User: The target is the cell wall-active antibiotics response protein LiaF from Enterococcus cecorum.

Target sequence: MAKKNIIMVQTKEPSEEKEFISKKSYIGTQMIGNEVFEFDDINLTIFVGDSIIDLGNTILPKGKNVIVLRKGFGRTRILVPHGIQIDILHEAFRGEFHFQQYHYSLNAEEVKIHDMKYAESERKIKIISNVIMGDLEVIRV

Starting nanobody: DVQLQASGGGSVQAGGSLRLSCVASQNLSSDWVLGWYRQVPGSQRERVALILDDYITYAGSVEGRFTISRDNAKNSIYLQMNNLKPEDSAVYYCRAYLGRDYWGQGTQVTVSS

Predicted complex (target, then binder):
Amino acid sequence: MAKKNIIMVQTKEPSEEKEFISKKSYIGTQMIGNEVFEFDDINLTIFVGDSIIDLGNTILPKGKNVIVLRKGFGRTRILVPHGIQIDILHEAFRGEFHFQQYHYSLNAEEVKIHDMKYAESERKIKIISNVIMGDLEVIRV
Amino acid sequence: DVQLQASGGGSVQAGGSLRLSCVASQNLSSDWVLGWYRQVPGSQRERVALILDDYITYAGSVEGRFTISRDNAKNSIYLQMNNLKPEDSAVYYCRAYLGRDYWGQGTQVTVSS
Repeated sequence: MAKKNIIMVQTKEPSEEKEFISKKSYIGTQMIGNEVFEFDDINLTIFVGDSIIDLGNTILPKGKNVIVLRKGFGRTRILVPHGIQIDILHEAFRGEFHFQQYHYSLNAEEVKIHDMKYAESERKIKIISNVIMGDLEVIRV
Repeated sequence: DVQLQASGGGSVQAGGSLRLSCVASQNLSSDWVLGWYRQVPGSQRERVALILDDYITYAGSVEGRFTISRDNAKNSIYLQMNNLKPEDSAVYYCRAYLGRDYWGQGTQVTVSS
């Protein structure tokens, strides 16, 4: 059973002058971006639970904006702005991957999505995800 | 295949209220990403409000004035718009997403000063 909590975490900036949100949870639903905020890199390690990460109301700083997700079991939905270049590296033992026209059923497989203009874009998002069992959906909002 | 029918638009004076409705042709479970978007001619369609299960968020320009809600028994999504401003004038579209996008036909909202 998933608990539905919204957690906004302001953590110490890494050496690259970015703040990041870091959470560990064994059970529960995690939500990021429920309120308007300036984006920080996100590092999320979850054993069981569904996650919603909403970047549609965020202020994206210049440079690469990184989400790292490691999850055992559960669904993840990442809501991203239109017009932003995205790079996705997603690995799952079992689960569905959905992003725009890309739809894959994964069986110990890896998906790499790289927008053509990613490298030259000033503001961009990189998603690195490892999931044992669960779906990853990246949805333009 | 899901069909969405939007209604409730119209003309209103600044400071007034309108309630938009969107009826779906089938039941929309909590897994659906539901929202309202608006578009003025010559601009991109912009997100106004989104509801996903118990996660609700709004564009900054409408927060505190607009409320999104759903009624699962009626397969309906609503947008209550209070304290309307001329800059809220647009065609409003409802959206439902579960792996695929479905859009309503739009309903015009016009706010006169």

Expert: All structures and binding effects here are predictions rather than measurements, and may be mistaken.

User: With each chain numbered sequentially, what does Tyr55Arg+Arg95Asn+Tyr97Met do to the nanobody?

Expert: It is predicted to be strongly deleterious. Originally, Tyr55 in CDR2 lies against target Met31, Asn34, Ile52 and Asp54, hydrogen bonding to that aspartate and the Gly33 backbone. In CDR3, Arg95 bonds to the backbone of target Arg140, and Tyr97 rests on target Ile139. The variant cannot be placed reliably, and no single mutation can be blamed.

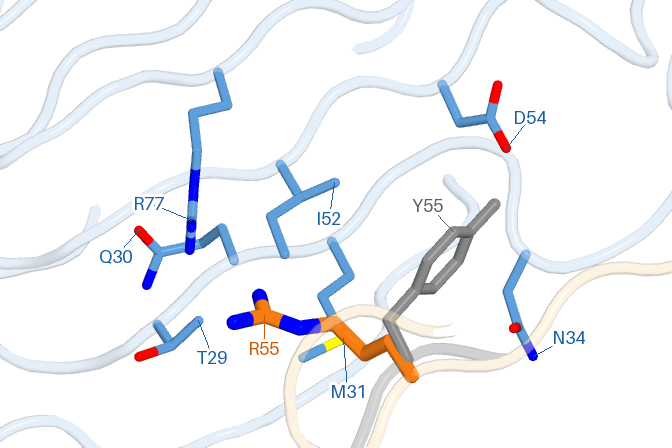
Tyr55Arg is overlaid on the starting pose, with the old side chain gray, the new orange, and target residues including Met31, Ile52 and Asp54 blue. These views use one predicted model apiece and draw its polar contacts as dashes; the description keeps to bonds found in a majority of the models.

User: What about Arg95Gln alone?

Expert: This too is predicted to be strongly deleterious, leaving no dependable binding mode. Glutamine is shorter and uncharged, so it may miss the backbone of target Arg140 while offering little in exchange.

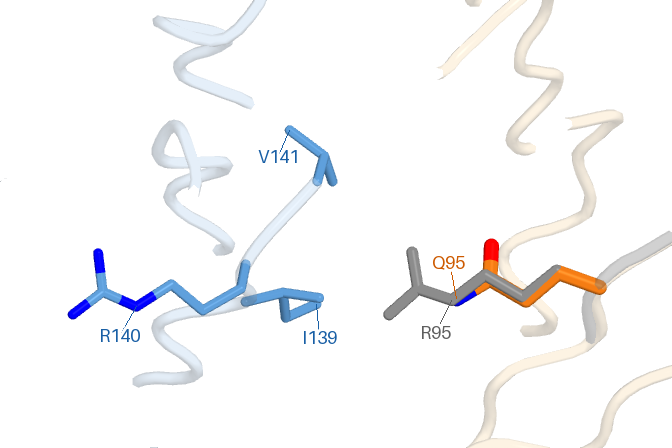
Arg95Gln is overlaid beside target Ile139, Arg140 and Val141.

User: And Leu52Gly+Tyr55Val+Gly99Ala?

Expert: A strongly deleterious effect is predicted. Binder Leu52 sits against target Ile52 and Arg77, while Gly99 only grazes target His103 and Glu137. The new arrangement is uncertain, but shrinking two CDR2 side chains plausibly hollows out the interface.

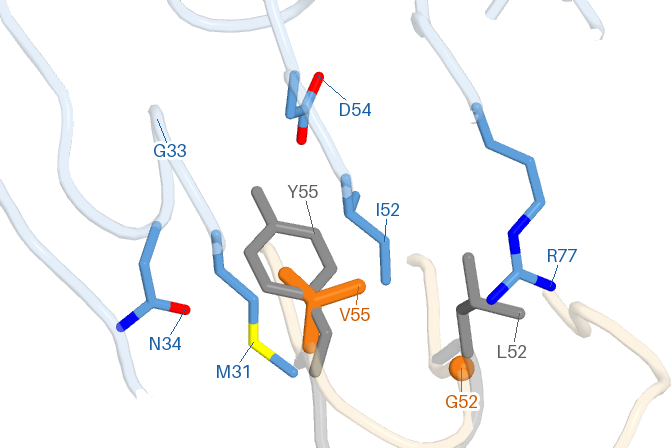
Leu52Gly+Tyr55Val is superimposed near target Met31, Ile52, Asp54 and Arg77.

User: How does Tyr55Phe+Ile56Phe+Ala59Asn fare?

Expert: It is predicted to be deleterious. Phe55 meets target Thr29, Met31 and Ile52 but, lacking the hydroxyl, loses tyrosine's hydrogen bonds. Binder positions 56 and 59 make little contact before or after. Elsewhere, Leu50 leaves target Leu79 and Val141, although Leu52 gains target Leu79 and Thr57 bonds to target Asp54. The missing hydroxyl may therefore be only part of the cost.

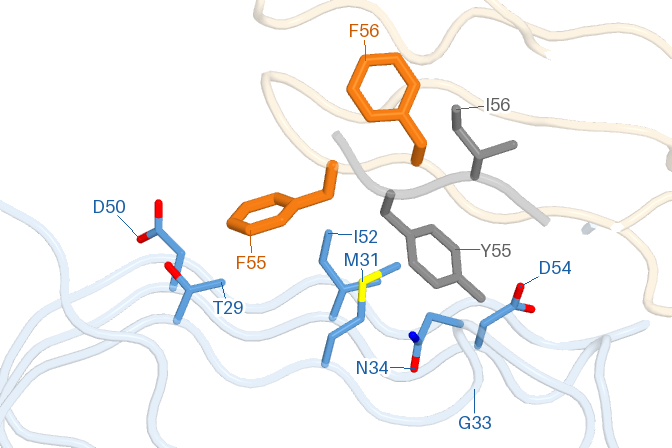
Tyr55Phe+Ile56Phe appears with target Thr29, Met31, Asn34, Ile52 and Asp54.

User: What does Tyr55Asn do by itself?

Expert: This mutation is predicted to be strongly deleterious, with no trustworthy placement. Asparagine can hydrogen bond, but probably lacks the reach and broad surface that tyrosine lays over target Met31 and Ile52.

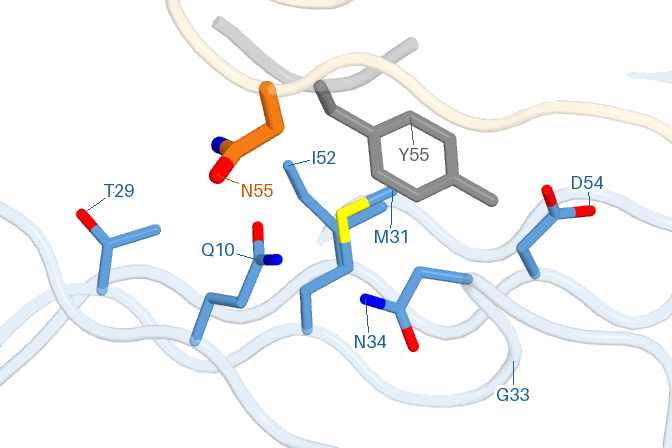
Tyr55Asn is shown among target Met31, Asn34, Ile52 and Asp54.

User: The next step is Thr57Ile+Arg95Leu+Tyr97Met.

Expert: That is predicted to be strongly deleterious. The greasy replacements cannot make the side-chain hydrogen bonds from Thr57 to target Asn57 or from Arg95 to target Arg140, and the ring over target Ile139 is gone. Where they would sit is unresolved.

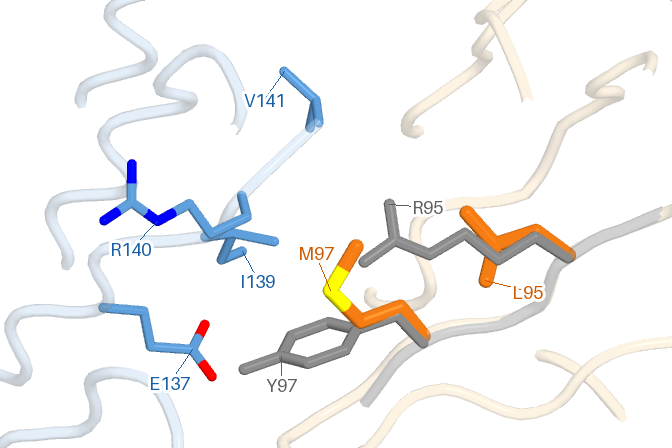
Arg95Leu+Tyr97Met is overlaid near target Glu137, Ile139, Arg140 and Val141.

User: What about Tyr55Asp+Ile56Val+Tyr97Leu?

Expert: The prediction is strongly deleterious, without a reliable complex. Binder Ile56 only brushed target Asn34, so the lost tyrosines are likelier causes. Asp55 might also be repelled by target Asp54.

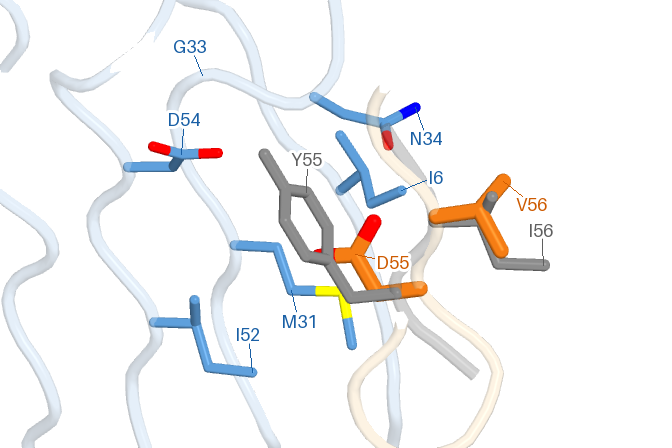
Tyr55Asp+Ile56Val is superimposed beside target Met31, Asn34, Ile52 and Asp54.

User: And Asp54Ser+Tyr55Phe+Arg95Tyr?

Expert: Together they are predicted to be strongly deleterious. The binder's own Asp54 only skims target Met31, whereas Tyr55 and Arg95 supply hydrogen bonds. With no credible geometry for the variant, their shares of the loss are unclear.

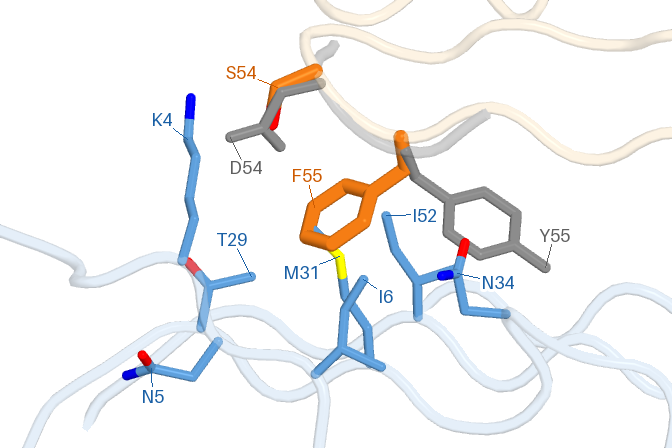
Asp54Ser+Tyr55Phe is overlaid near target Lys4, Met31 and Ile52.

User: What happens with only Arg95Tyr?

Expert: It is predicted to be neutral, so the starting design remains the incumbent. Tyr95 trades the bond to target Arg140 for packing against target Val141, while binder Arg47 loses target Asn57 and Val141, and Leu50 loses target Leu79. Arginine thus seems replaceable: a ring may compensate where glutamine cannot.

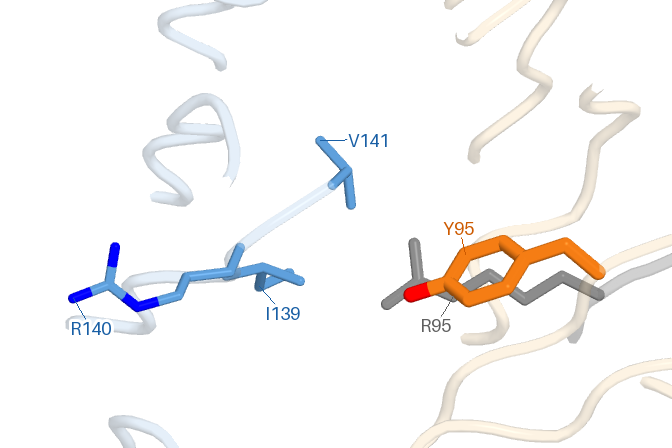
Arg95Tyr appears beside target Ile139, Arg140 and Val141.

User: How about Leu52Gln?

Expert: The change is predicted to be strongly deleterious, and the nanobody finds no convincing position. A polar amide probably suits target Ile52 and the hydrocarbon stem of target Arg77 less well than leucine does.

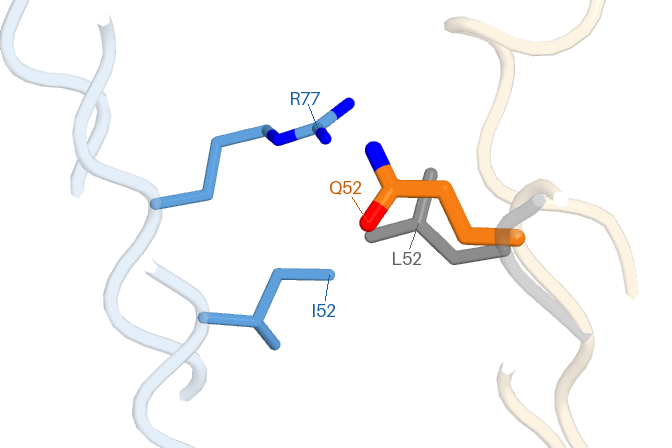
Leu52Gln is superimposed next to target Ile52 and Arg77.

User: What does Thr57Pro do?

Expert: It is predicted to be beneficial and gives the new incumbent. Proline sits loosely by target Asp54 and Asn57, and the bonds to that asparagine from binder Thr57 and the Tyr58 backbone disappear. However, binder Asp53 gains a salt bridge to target Arg77, and Leu52 takes over target Leu79 from Leu50. The benefit may come indirectly, from reseating CDR2.

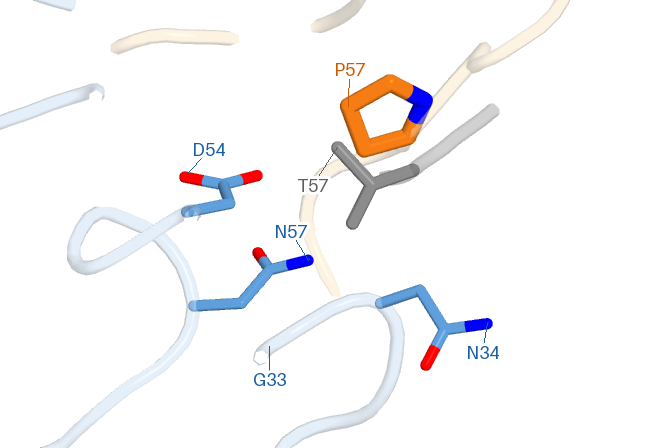
Thr57Pro is shown with target Gly33, Asn34, Asp54 and Asn57.

User: And Asp53Tyr+Tyr55Ala+Gly99Gln?

Expert: This step is predicted to be strongly deleterious. It removes the charge paired with target Arg77, strips away the Tyr55 ring, and replaces Gly99, whose backbone now bonds to target His103. The resulting complex is too uncertain to interpret.

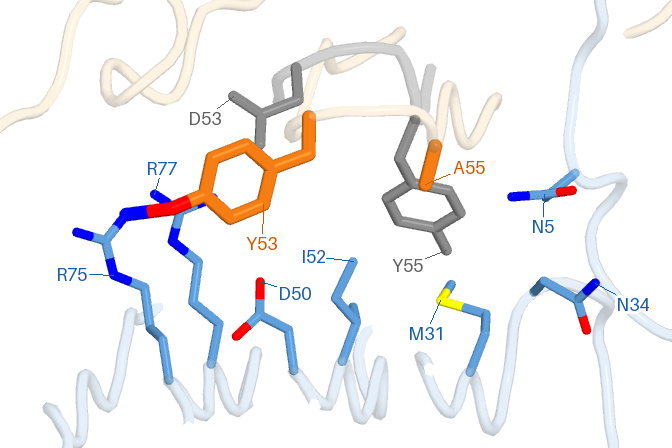
Asp53Tyr+Tyr55Ala appears among target Met31, Ile52, Arg75 and Arg77.

User: What about Gly99Arg?

Expert: A beneficial effect is predicted, and Arg99 joins Pro57 in the incumbent. In place of glycine's backbone bond to target His103, arginine forms a salt bridge with target Glu96 and both lies against and hydrogen bonds to target His98. Its length and positive charge appear to extend CDR3 onto a patch glycine cannot reach.

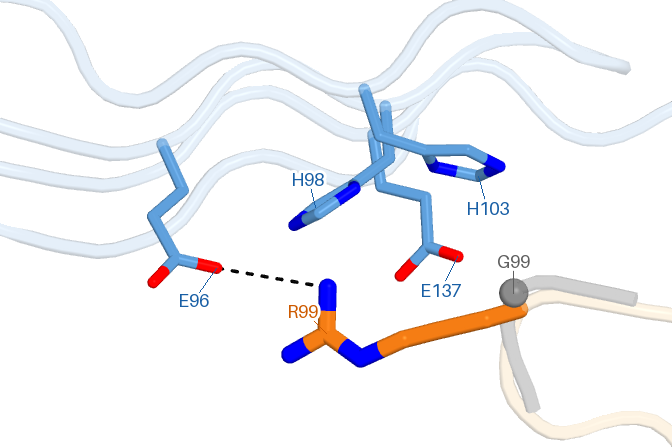
Gly99Arg is shown with target Glu96, His98, His103 and Glu137.

User: How does Leu52Tyr+Asp53Leu+Tyr97Asp fare?

Expert: It is predicted to be strongly deleterious, with no settled orientation. Tyrosine may crowd Leu52's place against target Ile52, Arg77 and Leu79. Leu53 cannot keep the incumbent's salt bridges to target Arg75 and Arg77, and Asp97 could repel target Glu137, to which Tyr97 now hydrogen bonds.

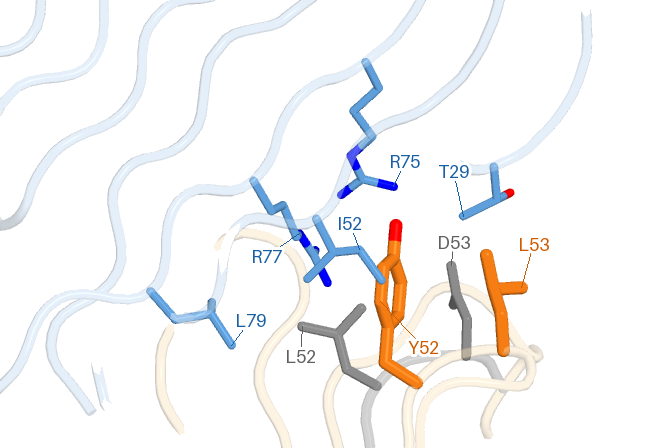
Leu52Tyr+Asp53Leu appears near target Ile52, Arg75, Arg77 and Leu79.

User: Next comes Asp54Gly+Leu98His+Arg99Gly.

Expert: That combination is predicted to be deleterious. Binder Asp54 loses a salt bridge to target Lys4, and reverting Arg99 gives up target Glu96 and His98. Binder position 98 makes no lasting contact either way, while Asp31 replaces Asp53 at target Arg75. The loss fits Arg99's earlier benefit without isolating it.

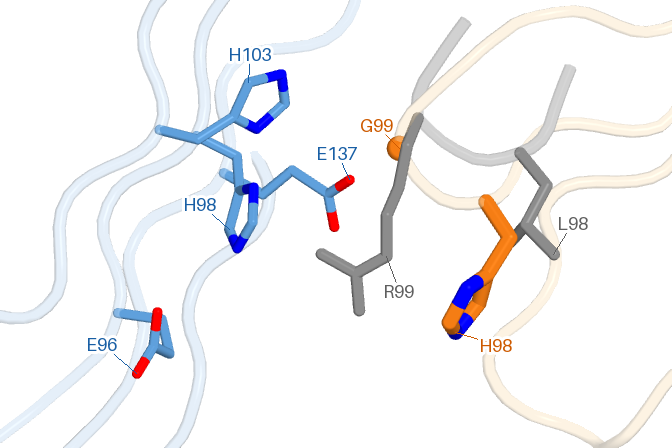
Leu98His+Arg99Gly is drawn beside target Glu96, His98, His103 and Glu137.

User: What does Tyr97Ile do alone?

Expert: It is predicted to be strongly deleterious. Isoleucine still touches target Ile139 but loses the packing and hydrogen bond with target Glu137, and binder Arg99 loses its bridge to target Glu96. Binder Arg47 gains a bond to target Asn57, and Asp31 again replaces Asp53 at target Arg75. Hydrophobic contact alone seems insufficient here.

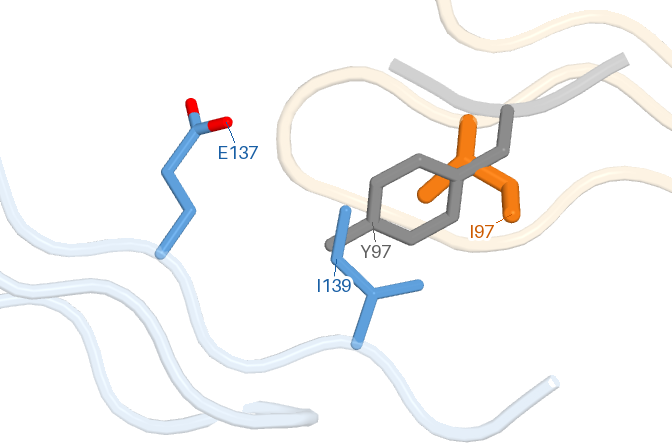
Tyr97Ile appears with target Glu137 and Ile139.

User: And Val33Leu+Leu50Phe+Pro57Ser?

Expert: These are predicted to be beneficial, and all enter the incumbent. Phe50 spans target Leu79 and Val141, where leucine reached only the valine. Ser57 adds a hydrogen bond to target Asp54 that proline cannot make, while Leu33 in CDR1 stays marginal. Framework Arg47 trades its salt bridge with target Asp54 for bonds to target Asn57 and the Gly56 backbone. Asp31 takes target Arg75 from Asp53, and Tyr97 loses its bond to target Glu137, suggesting that bond is dispensable. No mutation can be credited individually.

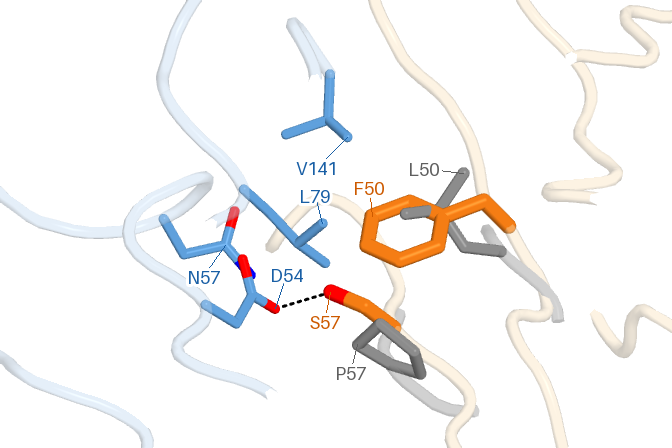
Leu50Phe+Pro57Ser is shown with target Asp54, Asn57, Leu79 and Val141.

User: What about Tyr55Met?

Expert: The prediction is deleterious, so the incumbent stays. Tyr55 now nestles against target Ile6, Met8, Ile52 and Asp54. Methionine contacts target Met31, Ile52 and Asp54 but loses the hydrogen bond to that aspartate. Ser57 gains a bond to target Asn57, while Arg99 loses its bridge to target Glu96. A flexible hydrophobic chain apparently replaces tyrosine only partly.

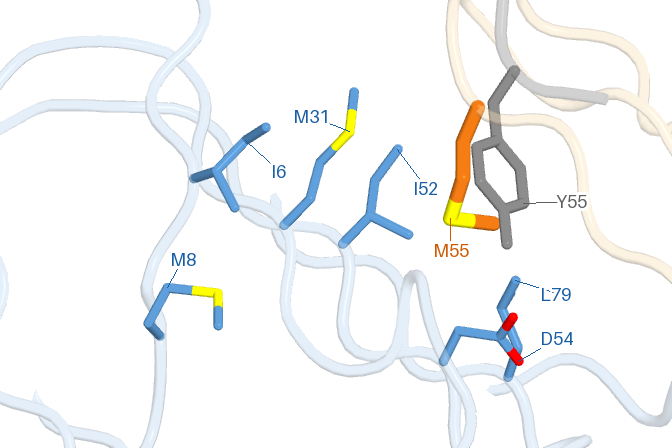
Tyr55Met appears among target Ile6, Met8, Met31, Ile52 and Asp54.

User: Which design is best overall?

Expert: The incumbent carries Val33Leu+Leu50Phe+Thr57Ser+Gly99Arg, together predicted to be strongly beneficial relative to the start, with a confidently modelled interface.

Its sequence: DVQLQASGGGSVQAGGSLRLSCVASQNLSSDWLLGWYRQVPGSQRERVAFILDDYISYAGSVEGRFTISRDNAKNSIYLQMNNLKPEDSAVYYCRAYLRRDYWGQGTQVTVSS

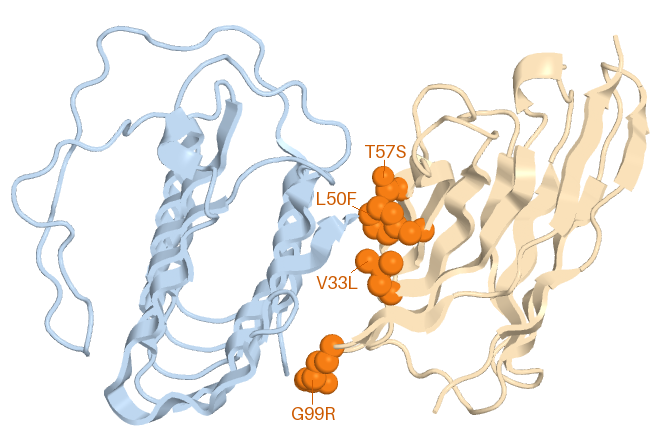
The whole final complex shows the target pale blue, the binder pale orange, and side chains that differ from the start as orange spheres.

User: What does this target want from a binder?

Expert: The predictions favor a hydrophobic CDR2 core, with Phe50 and Leu52 covering target Ile52, Leu79 and Val141, and Tyr55 supplying both a ring and a hydroxyl for target Asp54. In CDR3, they favor aromatic Tyr97 over target Ile139, and arginine or tyrosine at 95.

Around that core they favor complementary charges: binder Asp31 for target Arg75, Asp53 for target Lys4 and Arg77, and Arg99 for target Glu96. Binder position 57 accepts proline or, alongside Leu33 and Phe50, serine.

They disfavor glutamine at 52 or 95, and giving up either Tyr55 or Tyr97, even for a hydrophobic side chain that keeps part of the packing.